A leucine near the end of a short helix marks the middle of this site on a transporter from Burkholderia sp. WAC0059. An 84-residue minibinder covers it with two helices and reaches toward the loop that follows.

Target sequence, possibly a single domain: MSSAQASGNSATPTRSTGRYVDDKTISTKIDAEFLADTDLKSDGIKVRTYKGVVTLSGHATSQDQIDTAVEKAHTVDGVKAVRNRMKIARTDEGNAD

Starting binder: SEAEIREVYRILQELFYKLAEKYEGNESAMRKVFRIYKIGKYLLFILSEDDLREFRQILEKGVRTGDLREVVKEFVEFVRRNLQ

Predicted structure:
């Protein structure tokens, strides 16, 4: 039972076959990519997808974080466009105010 | 099956409560815990029986260890492998 790749393809049609990827799957993949980024404070970023257009909203700590989040969203299959609606919030990273 | 989905959902809830208790007061960790829960709920909706068994094993390990870093790692790897 260790062949996950073959198991994934024999599964119930999840809209994940590559020809049509539903919006919720896209959002979930992006959520996982944000979960993976230990150096990015992406915890405040919200992900919504409609007809392949991803909207990123919520709060980012810097423009660099915004750019990185947009870039990561574009890496996910099925994404047609990424719209940035994030705002840069004042943050207490490193206790610096 | 529906019975398997219900059991895996119960284990996901158990994982959530264990991590939430362990990391209470750590805002960044708790946000990751909530994101894990969100991802997990969607996976239950879409996974095949074979993938659901693999997912169950990941959840059971997380309940045993209570190790957020390891749960994050395994969730990310699982999503990358199993969602196309």
């Amino acid at each position: 039972m260790s062949s996950a790749q073959a198991s994934g393809n024999s599964a119930t049609p999840t809209r994940s076959t590559g020809r049509y990827v539903d919006d919720k799957t896209i959002s979930t993949k992006i959520d996982a990519e944000f979960l993976a980024d230990t150096d990015l404070k992406s915890d405040g970023i919200k992900v919504r997808t409609y007809k392949g257009v991803v909207t990123l909203s919520g709060h980012a700590t810097s423009q660099d974080q915004i750019d990185t989040a947009v870039e990561k969203a574009h890496t996910v299959d099925g994404v047609k466009a990424v719209r940035n609606r994030m705002k840069i919030a004042r943050t207490d990273e490193g206790n610096a105010d | 099956s529906e019975a398997e989905i219900r059991e895996v959902y119960r284990i996901l809830q158990e994982l959530f409560y264990k991590l939430a208790e362990k990391y209470e007061g750590n805002e960044s960790a708790m946000r990751k815990v909530f994101r894990i829960y969100k991802i997990g709920k969607y996976l239950l909706f879409i996974l095949s029986e074979d993938d659901l068994r693999e997912f169950r094993q990941i959840l059971e390990k997380g309940v045993r260890t209570g190790d957020l870093r390891e749960v994050v790692k395994e969730f990310v790897e699982f999503v990358r492998r199993n969602l196309q």

The leucine is target L35, and the binder's second and fourth helices face it. All structures and outcomes here are computed, not measured, and reflect how a prediction rates each variant's interface.

Trial 1 changes D to T at position 51, a third-helix residue with no lasting target contact. The change is predicted to be neutral. The threonine makes no steady contact either, which probably explains the indifference.

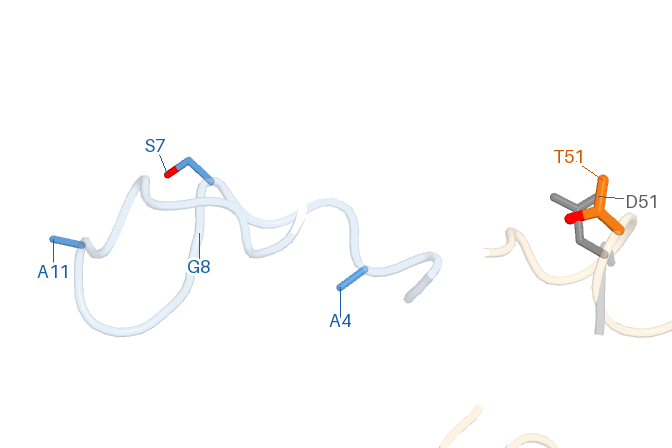
D to T at position 51, with the old side chain gray, the new one orange, and target A4, S7, G8 and A11 blue. Throughout, dashed lines are the polar contacts of just the one model drawn; the text goes by what most predictions agree on, which may be fewer bonds.

Trial 2 combines V to Y at position 79, R to N at 80 and L to D at 83. The valine touches target A32, the arginine pairs with E33, and the leucine lies against T28 and K29. The variant is a poorer predicted binder. Y79 reaches target K29 and D83 forms a salt bridge with it, but the E33 pairing disappears and the binder shifts. The new ion pair seems insufficient compensation.

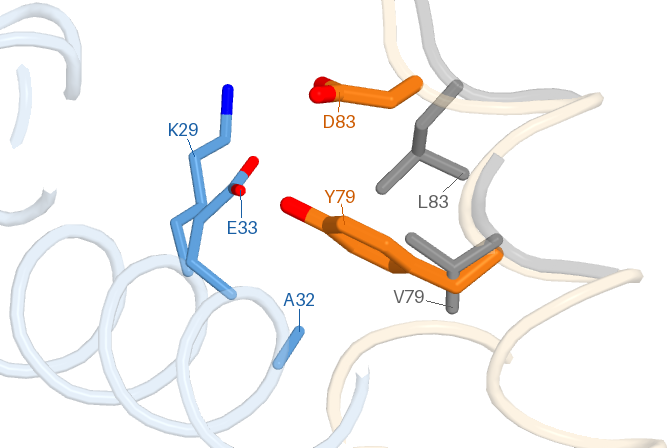
L to D at position 83 and V to Y at 79 beside target K29, A32 and E33, with the old binder overlaid on the new pose.

Trial 3 changes D to E at position 51, R to Q at 53 and L to I at 83. Only the leucine contacts the target, at T28 and K29. Predicted binding is about the same. I83 still touches target K29, so a similar aliphatic group apparently serves here.

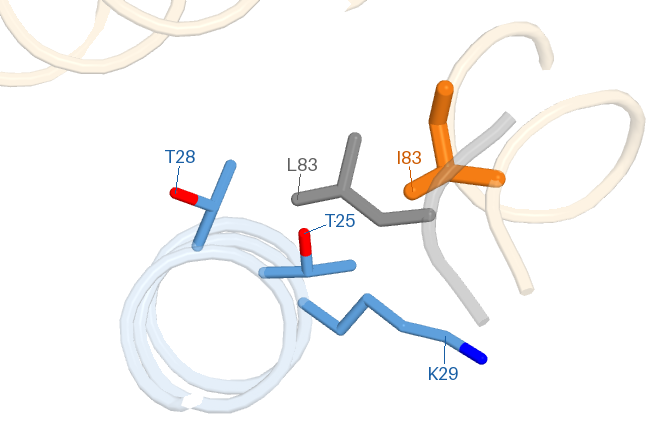
L to I at position 83, with target T25, T28 and K29.

Trial 4 changes Y to Q at position 42, where the second-helix tyrosine covers target K24, T25 and T28 and hydrogen-bonds to T25. This is predicted to be beneficial, and the variant becomes the current lead. The glutamine only grazes the target, but binder L43 now meets target T28, binder F45 meets K24, and binder I39 trades T28 for L35. Removing the ring may let the helix settle more favorably.

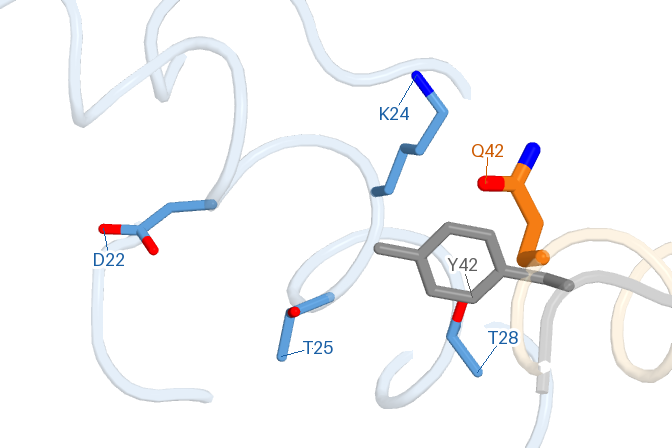
Y to Q at position 42, with target K24, T25 and T28.

Trial 5 changes I to L at position 46, which rests on target K24 and T25. The predicted effect is neutral. The leucine touches target K24 and T28, suggesting that this edge accepts either shape.

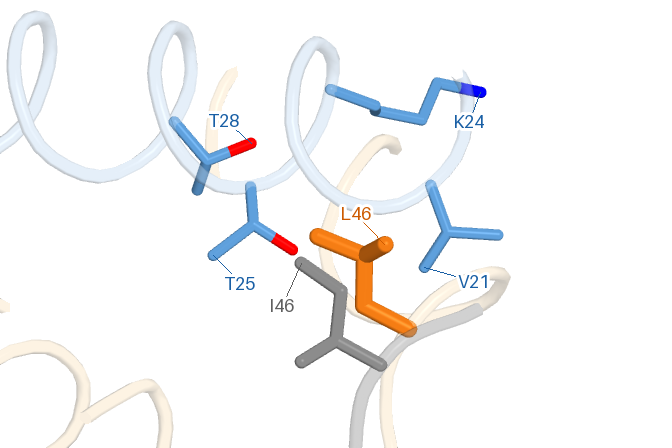
I to L at position 46, with target K24, T25 and T28.

Trial 6 combines F to N at position 34, V to I at 72 and F to V at 78. The valine touches target L35, while neither phenylalanine steadily contacts the target. The set is predicted to destabilize the complex. I72 keeps the L35 contact, so the interface offers no explanation; losing the rings may weaken the binder's own packing.

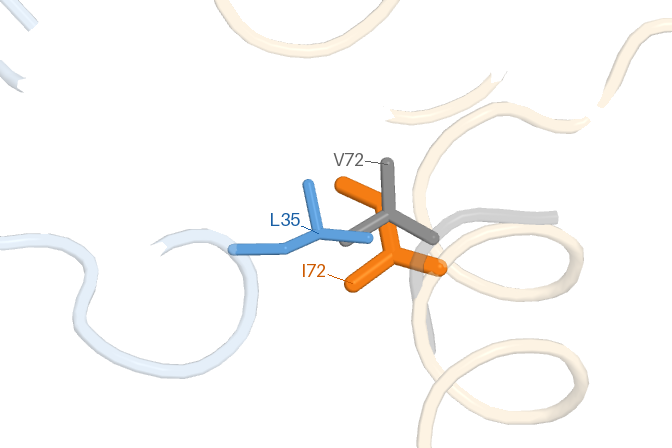
V to I at position 72, with target L35.

Trial 7 changes R to N at position 35, V to H at 79 and L to F at 83. The arginine pairs with target D31, touches F34 and L35, and hydrogen-bonds to the backbone of D43 and I45. The other two cover target T28, K29 and A32. The combination is predicted to be strongly deleterious. The binder can no longer be placed reliably, and no single change can be blamed.

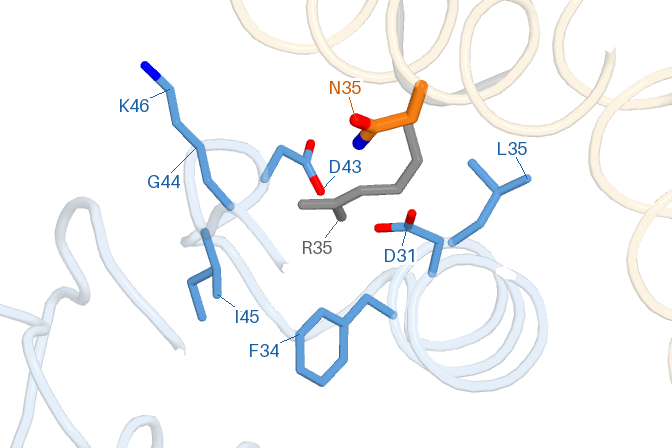
R to N at position 35, overlaid on the earlier design's pose, with target D31, L35, D43 and I45.

Trial 8 changes K to R at position 38, L to Y at 43 and V to F at 79. The lysine pairs with target D31, the leucine touches T28, and the valine meets K29 and A32. This is a far poorer predicted binder, with no dependable bound arrangement. The aromatic rings may be too bulky against the target helix.

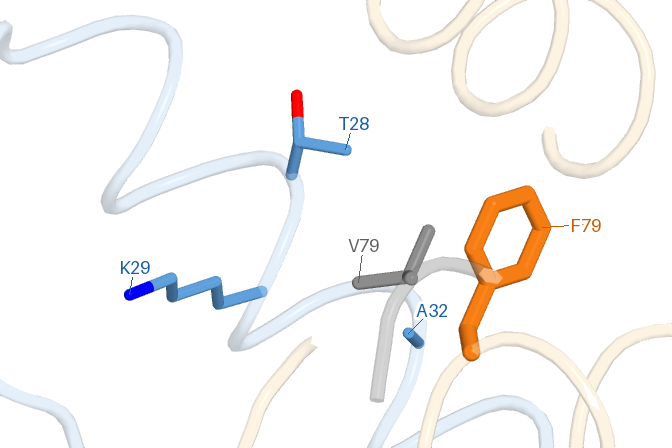
V to F at position 79, with target T28, K29 and A32.

Trial 9 changes K to Y at position 32, R to N at 35 and I to M at 39, all residues that touch target L35. Together they are predicted to be deleterious. Y32 and M39 retain their predecessors' contacts, but N35 only skims the target, losing the D31 salt bridge and the backbone hydrogen bonds. Its short reach is a plausible cause, though not an isolated one.

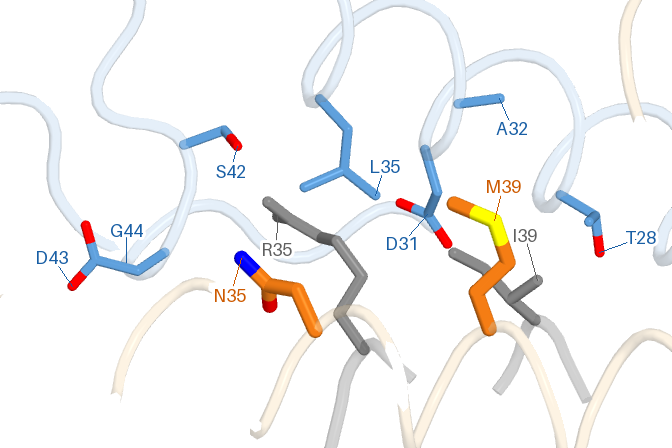
R to N at position 35 and I to M at 39, with target D31, A32, L35 and D43.

Trial 10 changes only R to Y at position 35, replacing the link between target D31 and the backbone of D43 and I45. It is predicted to destabilize the complex. The tyrosine hydrogen-bonds to target D31 and touches L35 and S42, but makes no backbone bonds. A rigid ring may fit this space less well than a flexible chain.

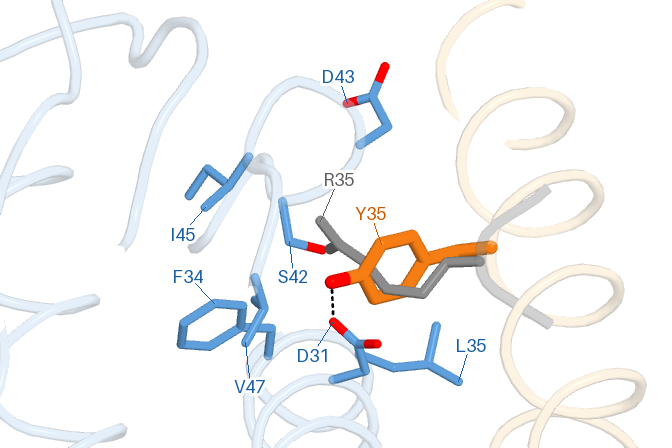
R to Y at position 35, with target D31, L35 and S42.

Trial 11 changes I to K at position 39, which sits against target D31, A32 and L35. The result is a much poorer predicted binder. No reliable placement emerges, probably because burying a charge beside alanine and leucine is costly even with an aspartate nearby.

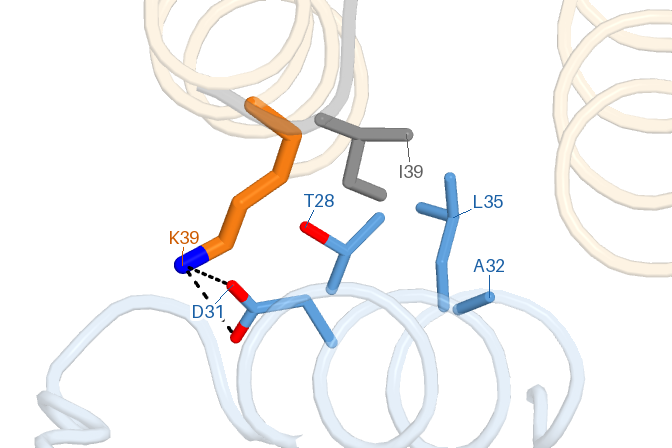
I to K at position 39, with target D31, A32 and L35.

Trial 12 changes I to Y at position 39 and V to I at both 76 and 79. The original residues line the target helix from K29 to A36. The set is predicted to destabilize the complex severely, leaving its geometry uncertain. Every replacement adds volume, so crowding is a reasonable inference.

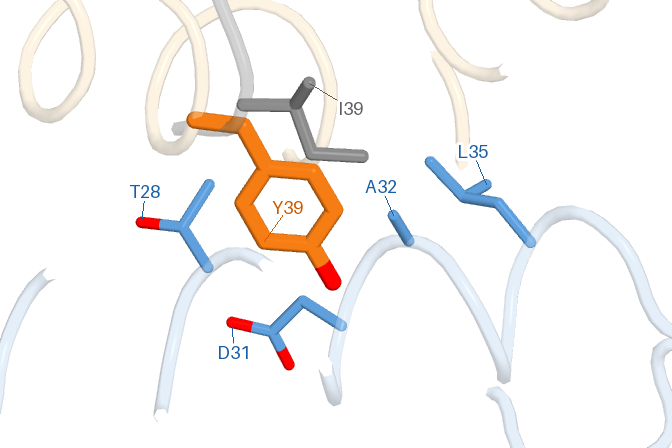
I to Y at position 39, with target D31, A32 and L35.

Trial 13 changes V to L at position 72, a fourth-helix contact of target L35. This is predicted to be strongly deleterious. L72 still touches L35, but binder I36 loses that contact and binder F45 leaves target K24. Leucine branches farther from the backbone than valine or isoleucine and may disturb the packing, although the contacts hardly explain so large an effect.

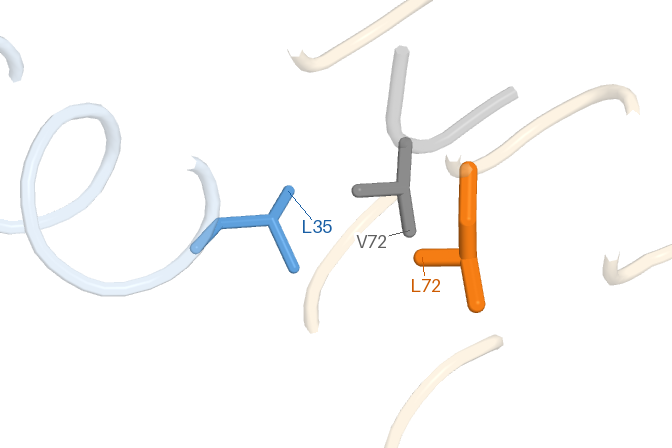
V to L at position 72, with target L35.

Trial 14 changes K to H at position 38, a salt-bridge partner of target D31. The change is predicted to be neutral. The histidine scarcely reaches D31, so this ion pair appears dispensable.

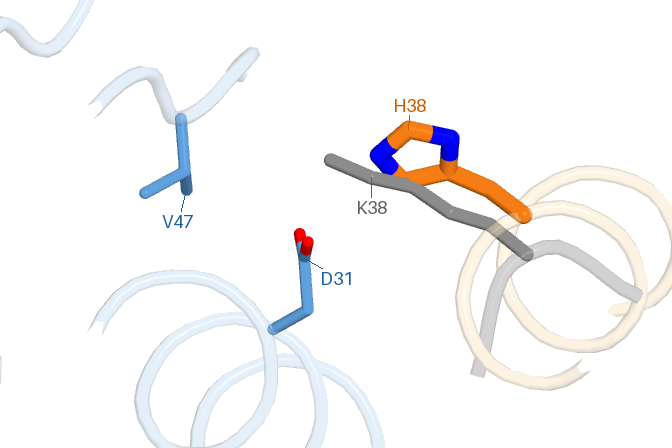
K to H at position 38, with target D31 and V47.

Trial 15 combines S to M at position 28, R to S at 31 and V to I at 72. The serine brushes target D43, the arginine rests on it, and the valine touches L35. The variant is a better predicted binder and becomes the current lead. M28 lies against target L40 and K41, S31 hydrogen-bonds to the backbone of target D43, and I72 keeps L35. A closer fit to the loop is the likely gain, but the contributions cannot be separated.

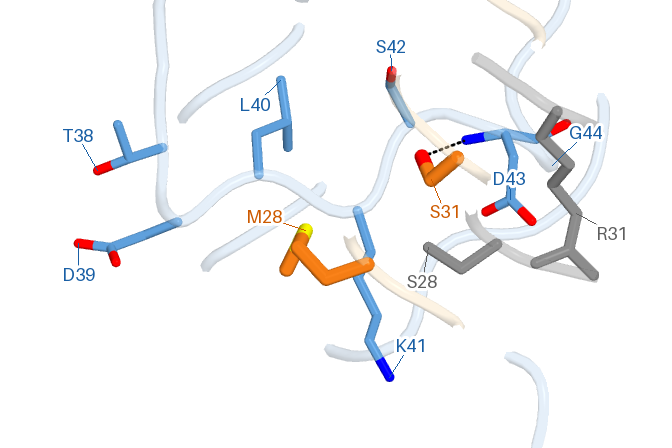
R to S at position 31 and S to M at 28, with target L40, K41 and D43.

Trial 16 changes R to M at position 35. In the current lead, the arginine pairs with target D31, touches L35 and hydrogen-bonds to S42 and I45. The change is predicted to stabilize the complex and is carried forward. M35 nestles against target D31, S42 and D43, while binder S31 gains a hydrogen bond to D43 and binder K32 reaches target T38. Length and flexibility, which asparagine and tyrosine do not combine, may matter more than charge, at least with these new neighbors.

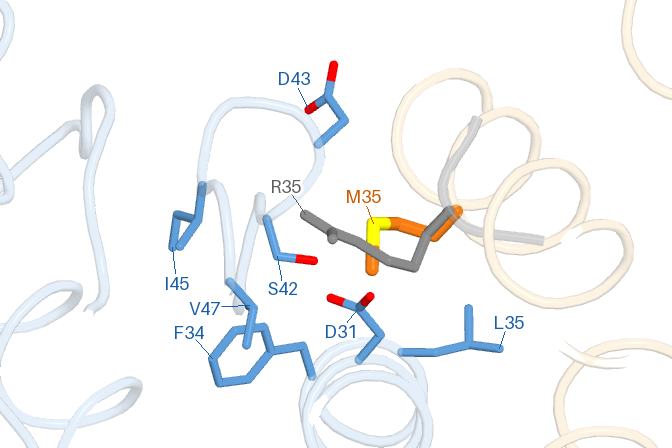
R to M at position 35, with target D31, S42 and D43.

Trial 17 changes I to V at position 39, I to L at 46 and R to Y at 80. The first touches target D31, A32 and L35, the second K24 and T28, and the third pairs with E33. The set is predicted to be neutral and is not retained. V39 keeps only target D31, L46 preserves its contacts, and Y80 rests on E33 and hydrogen-bonds to it. Small losses and gains may cancel.

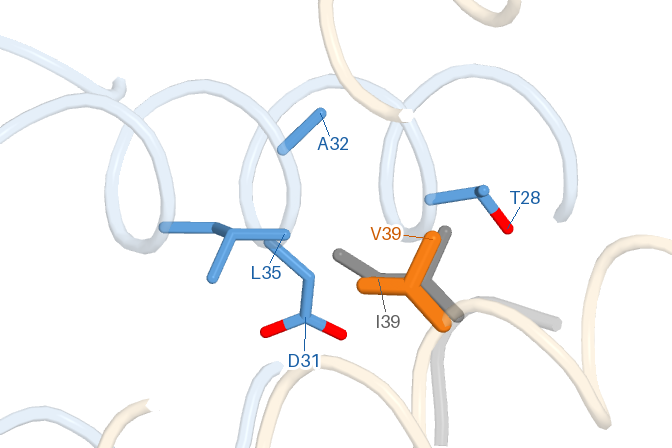
I to V at position 39, with target D31, A32 and L35.

The best design comes from trial 16 and is a far better predicted binder than the start, with a confidently modelled interface. It carries S to M at position 28, R to S at 31, R to M at 35, Y to Q at 42 and V to I at 72.

Final binder: SEAEIREVYRILQELFYKLAEKYEGNEMAMSKVFMIYKIGKQLLFILSEDDLREFRQILEKGVRTGDLREVIKEFVEFVRRNLQ

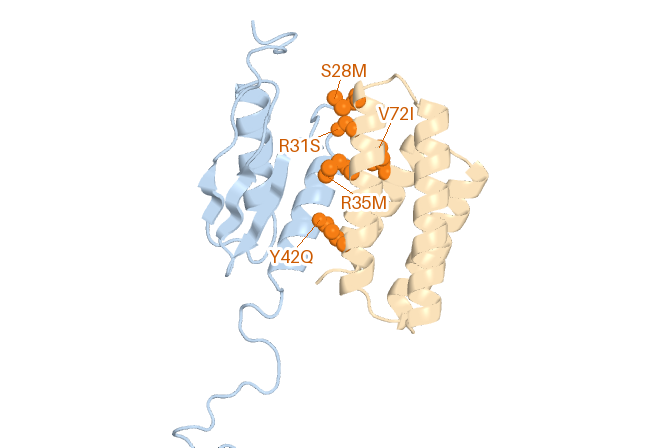
The final complex, with the target pale blue, the binder pale orange, and side chains that differ from the start as orange spheres.

The predictions favor a compact aliphatic surface over target A32 and L35, supplied by binder I36, I39, V76, V79 and isoleucine or valine at 72. Toward the target loop, they favor a long, flexible residue at binder position 35, with methionine the best tried, alongside M28 and a small hydrogen-bonding S31. Glutamine is preferred to tyrosine at 42, while positions 38, 46, 51 and 83 allow some variation. They argue against lysine at 39, leucine at 72 and tyrosine at 35. Less certainly, because these changes come only in combinations, they also disfavor asparagine at 35, extra bulk at 39 or 79, and loss of the binder's phenylalanines at 34 and 78.